Designing a minibinder against a type VI secretion-associated protein

The target is a type VI secretion-associated protein of the BMA_A0400 family from Acidiphilium, or possibly one domain of it.

Target sequence: MARVSGFYGKIPARGDFVGAGLPRAVVDAFDGWMRASLEASRNALGDDWQACWMEAPVWRFAAPVAGVPLGGVWLPSIDRVGRAFPLVLATDAACAGSAWLDAVEEIGIAAVTADVPPDTFAARLADLPPDPCEPAYGWWSAGGPHRGPGRIAVAGLPDPAGFAAFLRDEAGETVR

Starting binder: MTEEEKAAKVAELRKEAAEYFKKFRAKHKKGLEDLSDEEIAALSDEDLEMYQLVQVLHLAENFEAYRANRKVLE

This is the structural model for those sequences.
Amino acid sequence: MARVSGFYGKIPARGDFVGAGLPRAVVDAFDGWMRASLEASRNALGDDWQACWMEAPVWRFAAPVAGVPLGGVWLPSIDRVGRAFPLVLATDAACAGSAWLDAVEEIGIAAVTADVPPDTFAARLADLPPDPCEPAYGWWSAGGPHRGPGRIAVAGLPDPAGFAAFLRDEAGETVR
Amino acid sequence: MTEEEKAAKVAELRKEAAEYFKKFRAKHKKGLEDLSDEEIAALSDEDLEMYQLVQVLHLAENFEAYRANRKVLE
Repeated sequence: MARVSGFYGKIPARGDFVGAGLPRAVVDAFDGWMRASLEASRNALGDDWQACWMEAPVWRFAAPVAGVPLGGVWLPSIDRVGRAFPLVLATDAACAGSAWLDAVEEIGIAAVTADVPPDTFAARLADLPPDPCEPAYGWWSAGGPHRGPGRIAVAGLPDPAGFAAFLRDEAGETVR
Repeated sequence: MTEEEKAAKVAELRKEAAEYFKKFRAKHKKGLEDLSDEEIAALSDEDLEMYQLVQVLHLAENFEAYRANRKVLE
């Protein structure tokens, strides 16, 4: 079986979902998780949600999804009319070392911000050499204005109820 | 196009978007971020194009900040 190398999500230049190269079960799991997580985080963050989404950091991950060990990146995105949905790019977890992750983040950022056609960034993704690694399952990010740098130690797709932590710091320990 | 020319073009686009957003808020009594799906679907082609530009520039600025954070931590 060929290595997994693909993407799924939305980009501003397109009215429909874009995707290629991920197994259907993976796409279905990600889609269901993200829809529930968007709803739950909107409820949790209320009026702050939109700013936290548009200013969310990129998240890197290594996690089994629908039984497939994946490594990749998650980027906040929107569709053509501004509705929130991420873009995810992923490969086999053992192939998603830091050099691959650095490169794929740039492919994803260009897809979201520079109207790179899906066939073009699919080709760029396919051309990336694997970077063999020992995956450490979890999610991590260099952070942004609302969610500082950190790690979420979940070896899978997190519970939707916990997704708000991707968008805003869990500073509840210090809140009165 | 040089990096300096790209930066100048982005700055000009941001200024254009800010002026458009100000006019939009004055005209419609709400910001672009407050529009319902139905209201967005009813935008003129010009308003929708500018709406998309504002949103994409916001994401682009965010990703620049993310890159800076990544560089510091590496």

All structures and binding effects here come from computation rather than measurement.

With Gln52Lys, Leu53Lys and Asn69Gln, the binder is predicted to hold the target about as firmly as before. All three swaps lie in its third helix. Lys52 still rests against target Arg80 but loses glutamine's hydrogen bond to that residue's backbone. Gln69 bonds to the backbone of target Ala142 instead of Gly143, and position 53 has no lasting contact. The starting design remains the reference, meaning the best design so far, on which each new mutant is built.

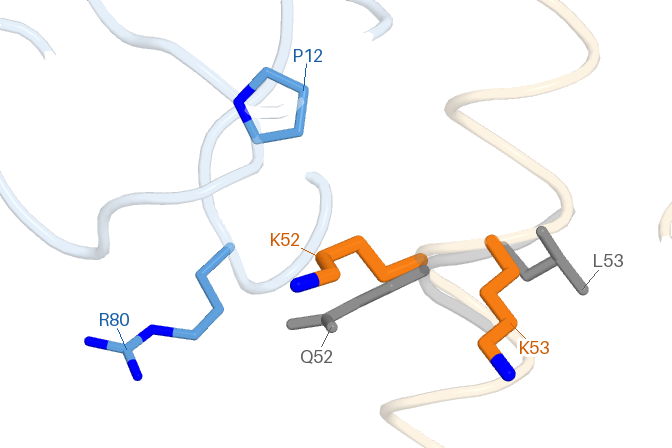
Gln52Lys and Leu53Lys with target Pro12 and Arg80, showing old side chains in gray, new ones in orange and target residues in blue. Each close-up shows one of several predicted models, with close polar atoms joined by dashes; the text counts only contacts that most of the models share.

I read the prediction for Leu59Phe, Phe63Asp and Leu73Phe as a large loss for binding. The mutant cannot be placed reliably on the target, so only the old contacts offer clues. Binder Leu59 lies against target Met54 and Ile78, and Leu73 against target Ala142 and Pro149. Binder Phe63 fills a mostly nonpolar pocket of target Val58, Leu75, Pro76, Ile109, Val112 and Thr113. Burying a charged aspartate there is probably costly, though either new ring could also crowd the interface. The reference stays.

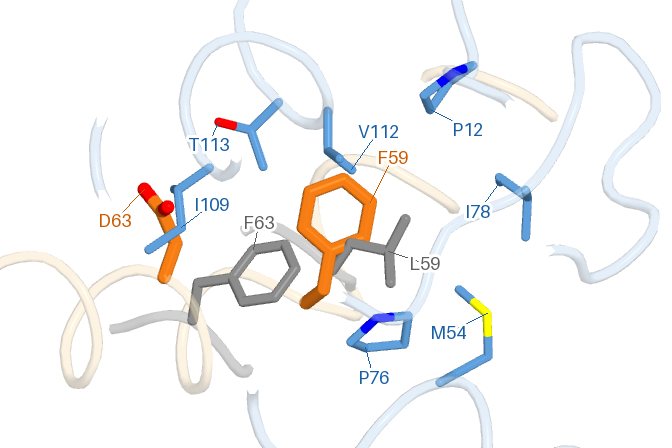
Leu59Phe and Phe63Asp, laid onto the reference's pose, with target Met54, Pro76, Ile78, Ile109 and Val112.

Incorporating Gln52Glu, Arg67Tyr and Arg70His is expected to reduce affinity sharply. In the reference, binder Arg67 forms a salt bridge with target Glu106, and Arg70 pairs with target Glu105 and Glu106. Tyr67 only grazes this acidic patch, while His70 hydrogen-bonds to target Arg60. Glu52 leaves target Arg80 for Pro12. Lost charge pairing is a likely cause, although no swap is isolated, and none is kept.

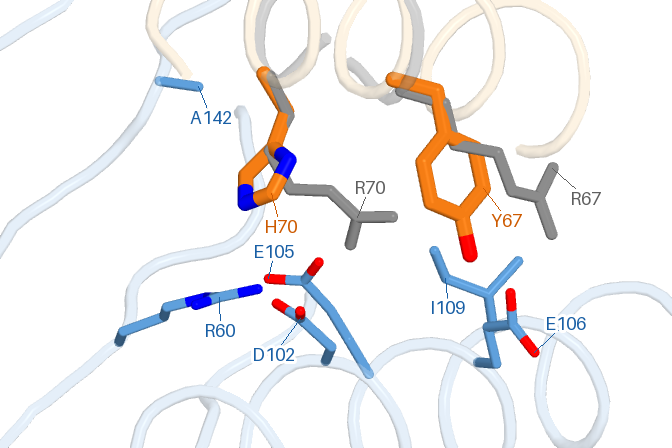
Arg70His and Arg67Tyr with target Arg60, Glu105, Glu106 and Ile109.

The Glu33Leu, Tyr51Arg and Leu53Lys mutant looks like an improvement in predicted binding. Leu33, in a binder loop, now brushes target Gln50. Arg51 lightly meets target Gln50 and Gly82, where tyrosine skimmed Val81 and Gly82, and Lys53 has no regular partner. The clearer changes are indirect: binder Gln52 gains contact with target Ile78, and binder Gln52 and Gln55 gain hydrogen bonds to the target backbone at Asp79 and Gly82, respectively. Perhaps the third helix seats better. This mutant becomes the reference.

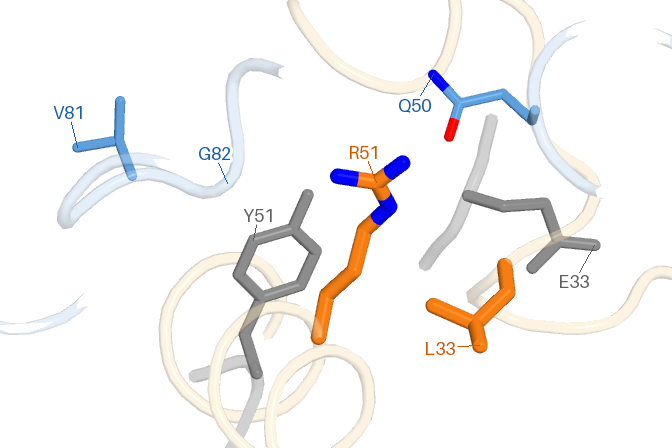
Tyr51Arg and Glu33Leu with target Gln50, Val81 and Gly82.

With Gln55Thr, Tyr66Trp and Arg67Met, the modelled binder holds the target less firmly. Each position keeps some packing but gives up a polar interaction. The shorter Thr55 loses the bond to target Gly82, Trp66 lacks the hydroxyl that bonds to target Glu105, and neutral Met67 cannot form a salt bridge with target Glu106. New backbone hydrogen bonds from binder Leu32 and Leu33 apparently do not compensate, and the swaps are dropped.

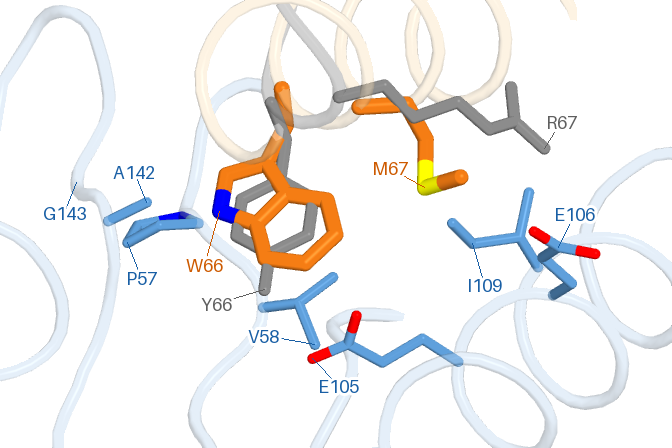
Tyr66Trp and Arg67Met with target Pro57, Val58, Glu105, Glu106 and Ile109.

As I read the prediction, Asn69Gln alone is a non-event for binding. Both amides sit against target Ala142, and the longer one bonds to that residue's backbone instead of target Gly143. The trade seems even, so the reference keeps Asn69.

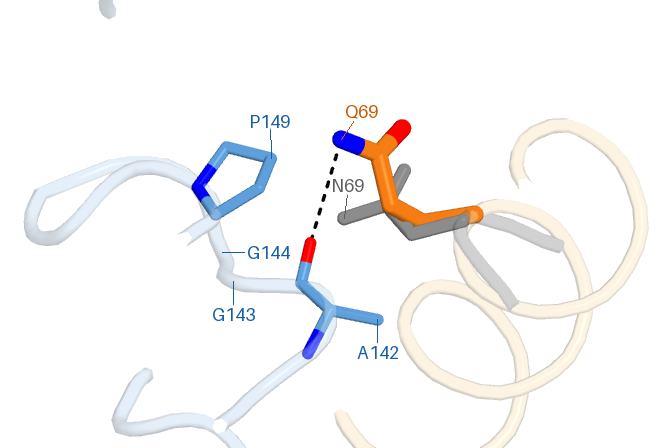
Asn69Gln with target Ala142, Gly143, Gly144 and Pro149.

Incorporating Glu49Lys is predicted to leave affinity about the same. Neither side chain at this third-helix position steadily engages the target, which may be why reversing the charge matters little. Binder Leu59 loses contact with target Pro76 at no evident cost. The reference is unchanged.

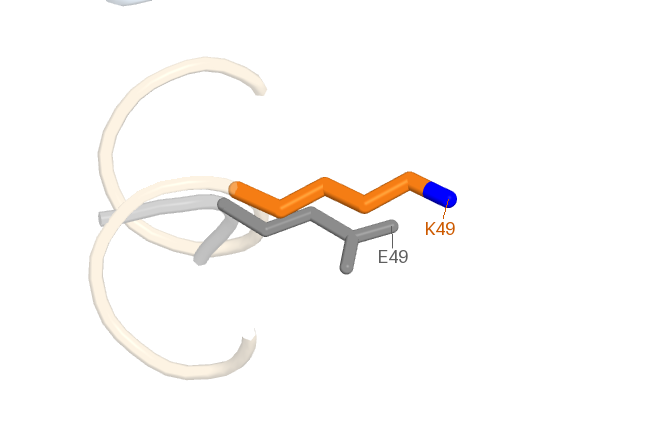
Glu49Lys, with no target residue near enough to draw.

The Leu57Glu mutant looks like a large step forward in computed binding. Neither leucine nor glutamate at this third-helix position keeps contact with the target, so direct contacts do not explain it. Elsewhere, the binder's first helix gains interactions: Val10 meets target Pro149, and Arg14 bonds to the backbone of target Gly144 and Pro145. Meanwhile, the contacts recently gained by binder Gln52 and Gln55 disappear. The swap may alter how the helices sit together. Glu57 enters the reference.

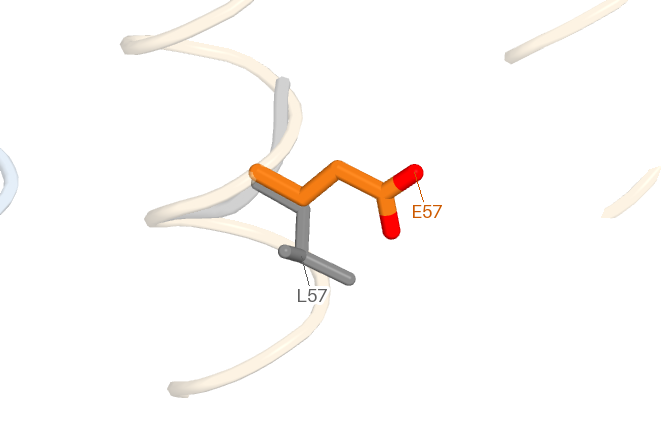
Leu57Glu, with no target residue within drawing range.

With Arg14Thr, Phe21Leu and Arg25Ser, the binder is predicted to hold the target far less firmly. All three sit in the first helix. Besides its backbone bonds, Arg14 forms a salt bridge with target Asp169. Phe21 lies against target Glu55 and Pro145, while Arg25 pairs with target Glu55 and bonds to the backbone of target Val175. The smaller replacements maintain none of this, suggesting that this helix needs reach and, at 14 and 25, positive charge. The mutant is set aside.

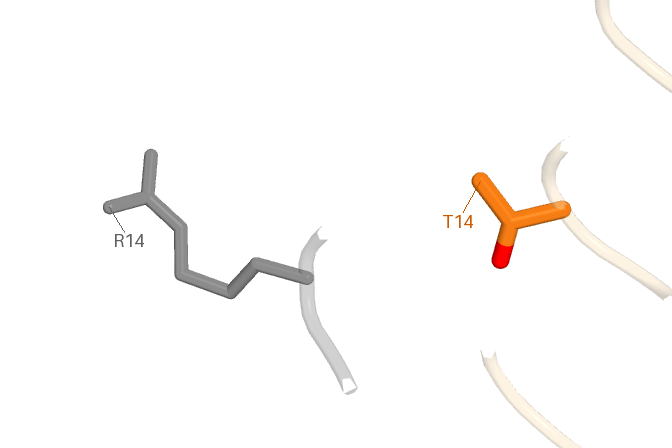
Arg14Thr, with the old binder laid onto the new pose and no target residue close enough to draw.

I take Gly31Tyr, Gln52Lys and Asn69Gln together as a predicted gain for binding. The swapped residues' contacts do not say why. Tyr31, ending the first helix, has no settled target partner, just as glycine has none. Lys52 still touches target Pro12 but loses bonds to the Pro12 and Arg80 backbone, and Gln69 keeps only the bond to target Ala142. However, binder Asp34 and Asp37 gain salt bridges with target Arg42 and Arg83, respectively. Replacing a flexible glycine might position that nearby stretch, but Gly31Tyr is not tested alone. All three swaps join the reference.

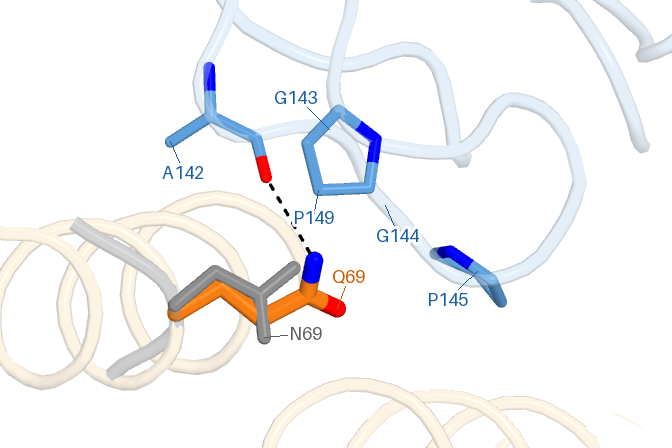
Asn69Gln with target Ala142, Gly143, Gly144, Pro145 and Pro149.

Incorporating Arg25Lys, Leu59Arg and Phe63Tyr is expected to reduce affinity. Lys25 preserves the salt bridge to target Glu55 but loses the bond to target Val175. Arg59 and Tyr63 each gain a hydrogen bond to the backbone of target Pro76, while position 59 loses touch with target Ser77 and Val112. Burying polar groups means stripping away their water, a cost the new bonds may not repay in this nonpolar region. The reference stands.

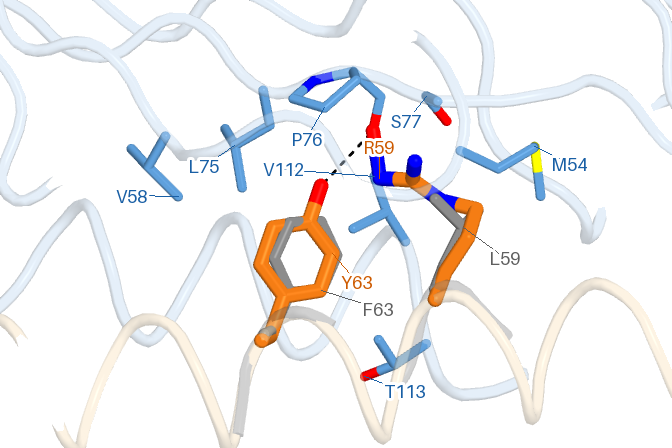
Phe63Tyr and Leu59Arg with target Met54, Val58, Leu75, Pro76 and Val112.

The Gln69Asn mutant looks like a wash in predicted binding. Asparagine restores packing against target Ala142 and the bond to target Gly143 without clear benefit, suggesting that Asn69Gln contributes little to the earlier gain. The reference retains Gln69.

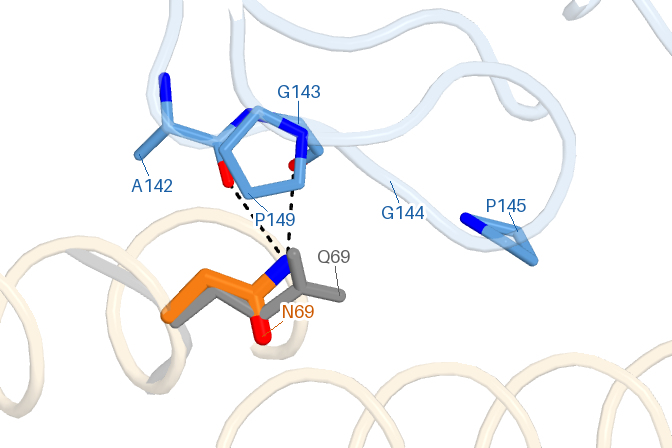
Gln69Asn with target Ala142, Gly143, Gly144, Pro145 and Pro149.

With Lys52Glu, Arg67Lys and Glu74Leu, the modelled binder holds the target about as firmly. Lys67 keeps arginine's salt bridge to target Glu106 and its contact with target Ile109. Glu52 only skims target Pro12 and Arg80, and Leu74, at the binder's tip, removes an acidic side chain near target Asp102. Small effects could cancel, but this tolerance of Glu52 points to positions 67 and 70 as the source of the earlier loss with Tyr67 and His70. These swaps are not carried forward.

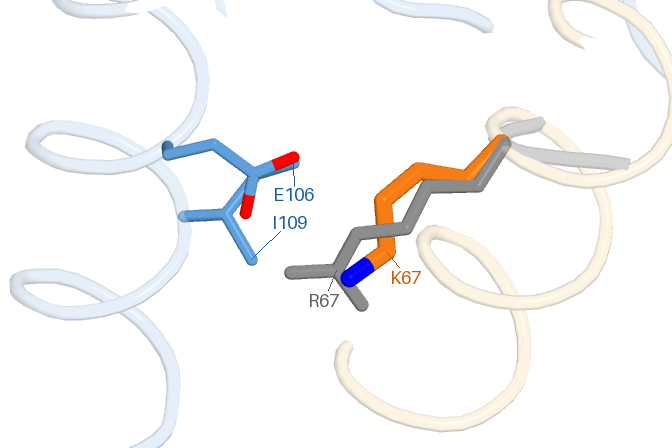
Arg67Lys with target Glu106 and Ile109.

On my reading, Arg70Lys is neutral for predicted binding. Lysine pairs with target Asp102 and Glu105 instead of Glu105 and Glu106, still touching target Ala142 and still near the target's positive Arg60. The acidic patch seems to accept either cation. Arg70 stays.

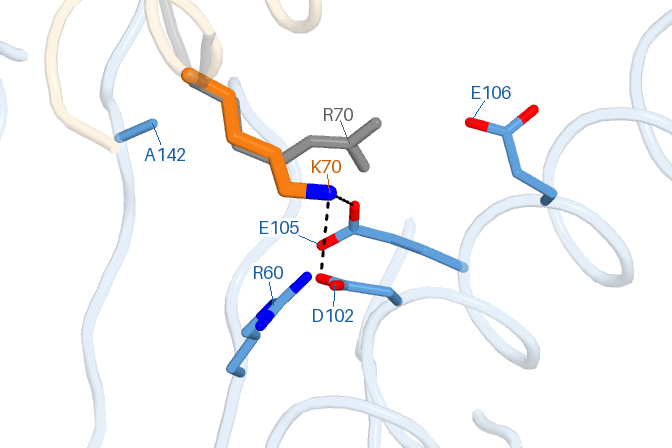
Arg70Lys with target Arg60, Asp102, Glu105, Glu106 and Ala142.

Incorporating Glu49Lys into the present reference again leaves computed affinity essentially unaltered. The position still lacks a steady target partner. Binder Lys52 gains a bond to the backbone of target Pro12, while binder Phe21 loses contact with target Pro145. Glu49 is retained.

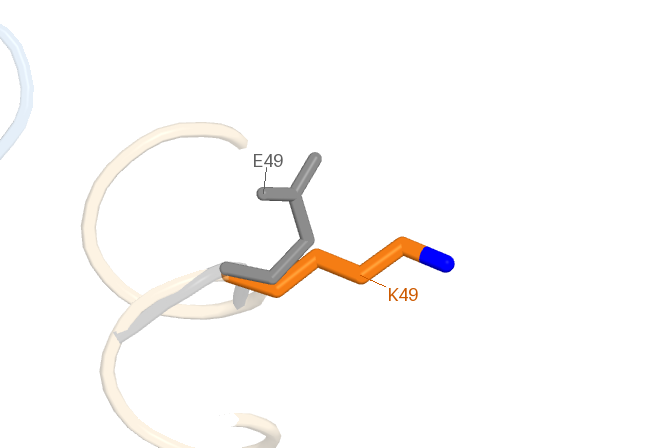
Glu49Lys, with no target residue close enough to appear.

The Arg14His, Gln55Val and His58Asn mutant looks like a step backward in predicted binding. His14 still bonds to target Gly144 but loses the bond to Pro145 and the salt bridge to Asp169. Val55 preserves packing against target Met54 and Ile78. Asn58 keeps the hydrogen bond to target Glu55 but lacks histidine's packing against Met54 and Glu55. Shorter side chains probably cover the target less well, though their shares cannot be separated. The swaps are discarded.

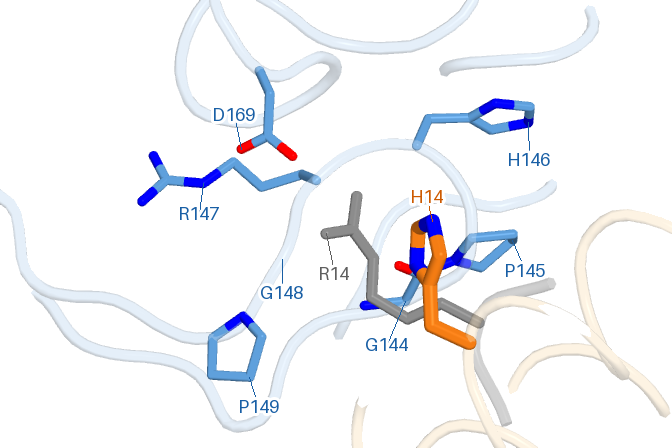
Arg14His with target Gly144, Pro145, Gly148 and Asp169.

The best design overall carries Gly31Tyr, Glu33Leu, Tyr51Arg, Gln52Lys, Leu53Lys, Leu57Glu and Asn69Gln, and is predicted to bind far better than the starting binder.

Final binder: MTEEEKAAKVAELRKEAAEYFKKFRAKHKKYLLDLSDEEIAALSDEDLEMRKKVQVEHLAENFEAYRAQRKVLE

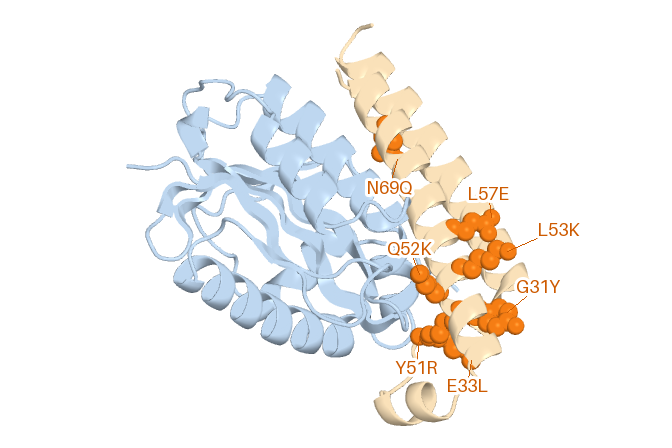
The whole final complex, with the target pale blue, the binder pale orange and side chains that differ from the start as orange spheres.

The predictions favor a nonpolar center on the binder's third helix, with Leu59 against target Met54 and Ile78 and Phe63 in the adjoining pocket. Around it, they favor binder His58 against target Met54 and Glu55, Tyr66 bonded to target Glu105, and arginine or lysine at 67 and 70 facing the target's acidic patch. On the first helix, they favor the long side chains of Arg14, Phe21 and Arg25, which reach target Asp169, Pro145 and Glu55. Binder Asp34 and Asp37 add pairing with target arginines.

Away from direct contact, the predictions strongly prefer glutamate to leucine at binder position 57, while accepting either charge at 49. Either amide serves at 69, and position 52 appears tolerant. Judging from swaps made in groups, they argue against adding polar or charged groups at 59 and 63, removing positive charge at 67 and 70, and shortening the first helix's contacting side chains.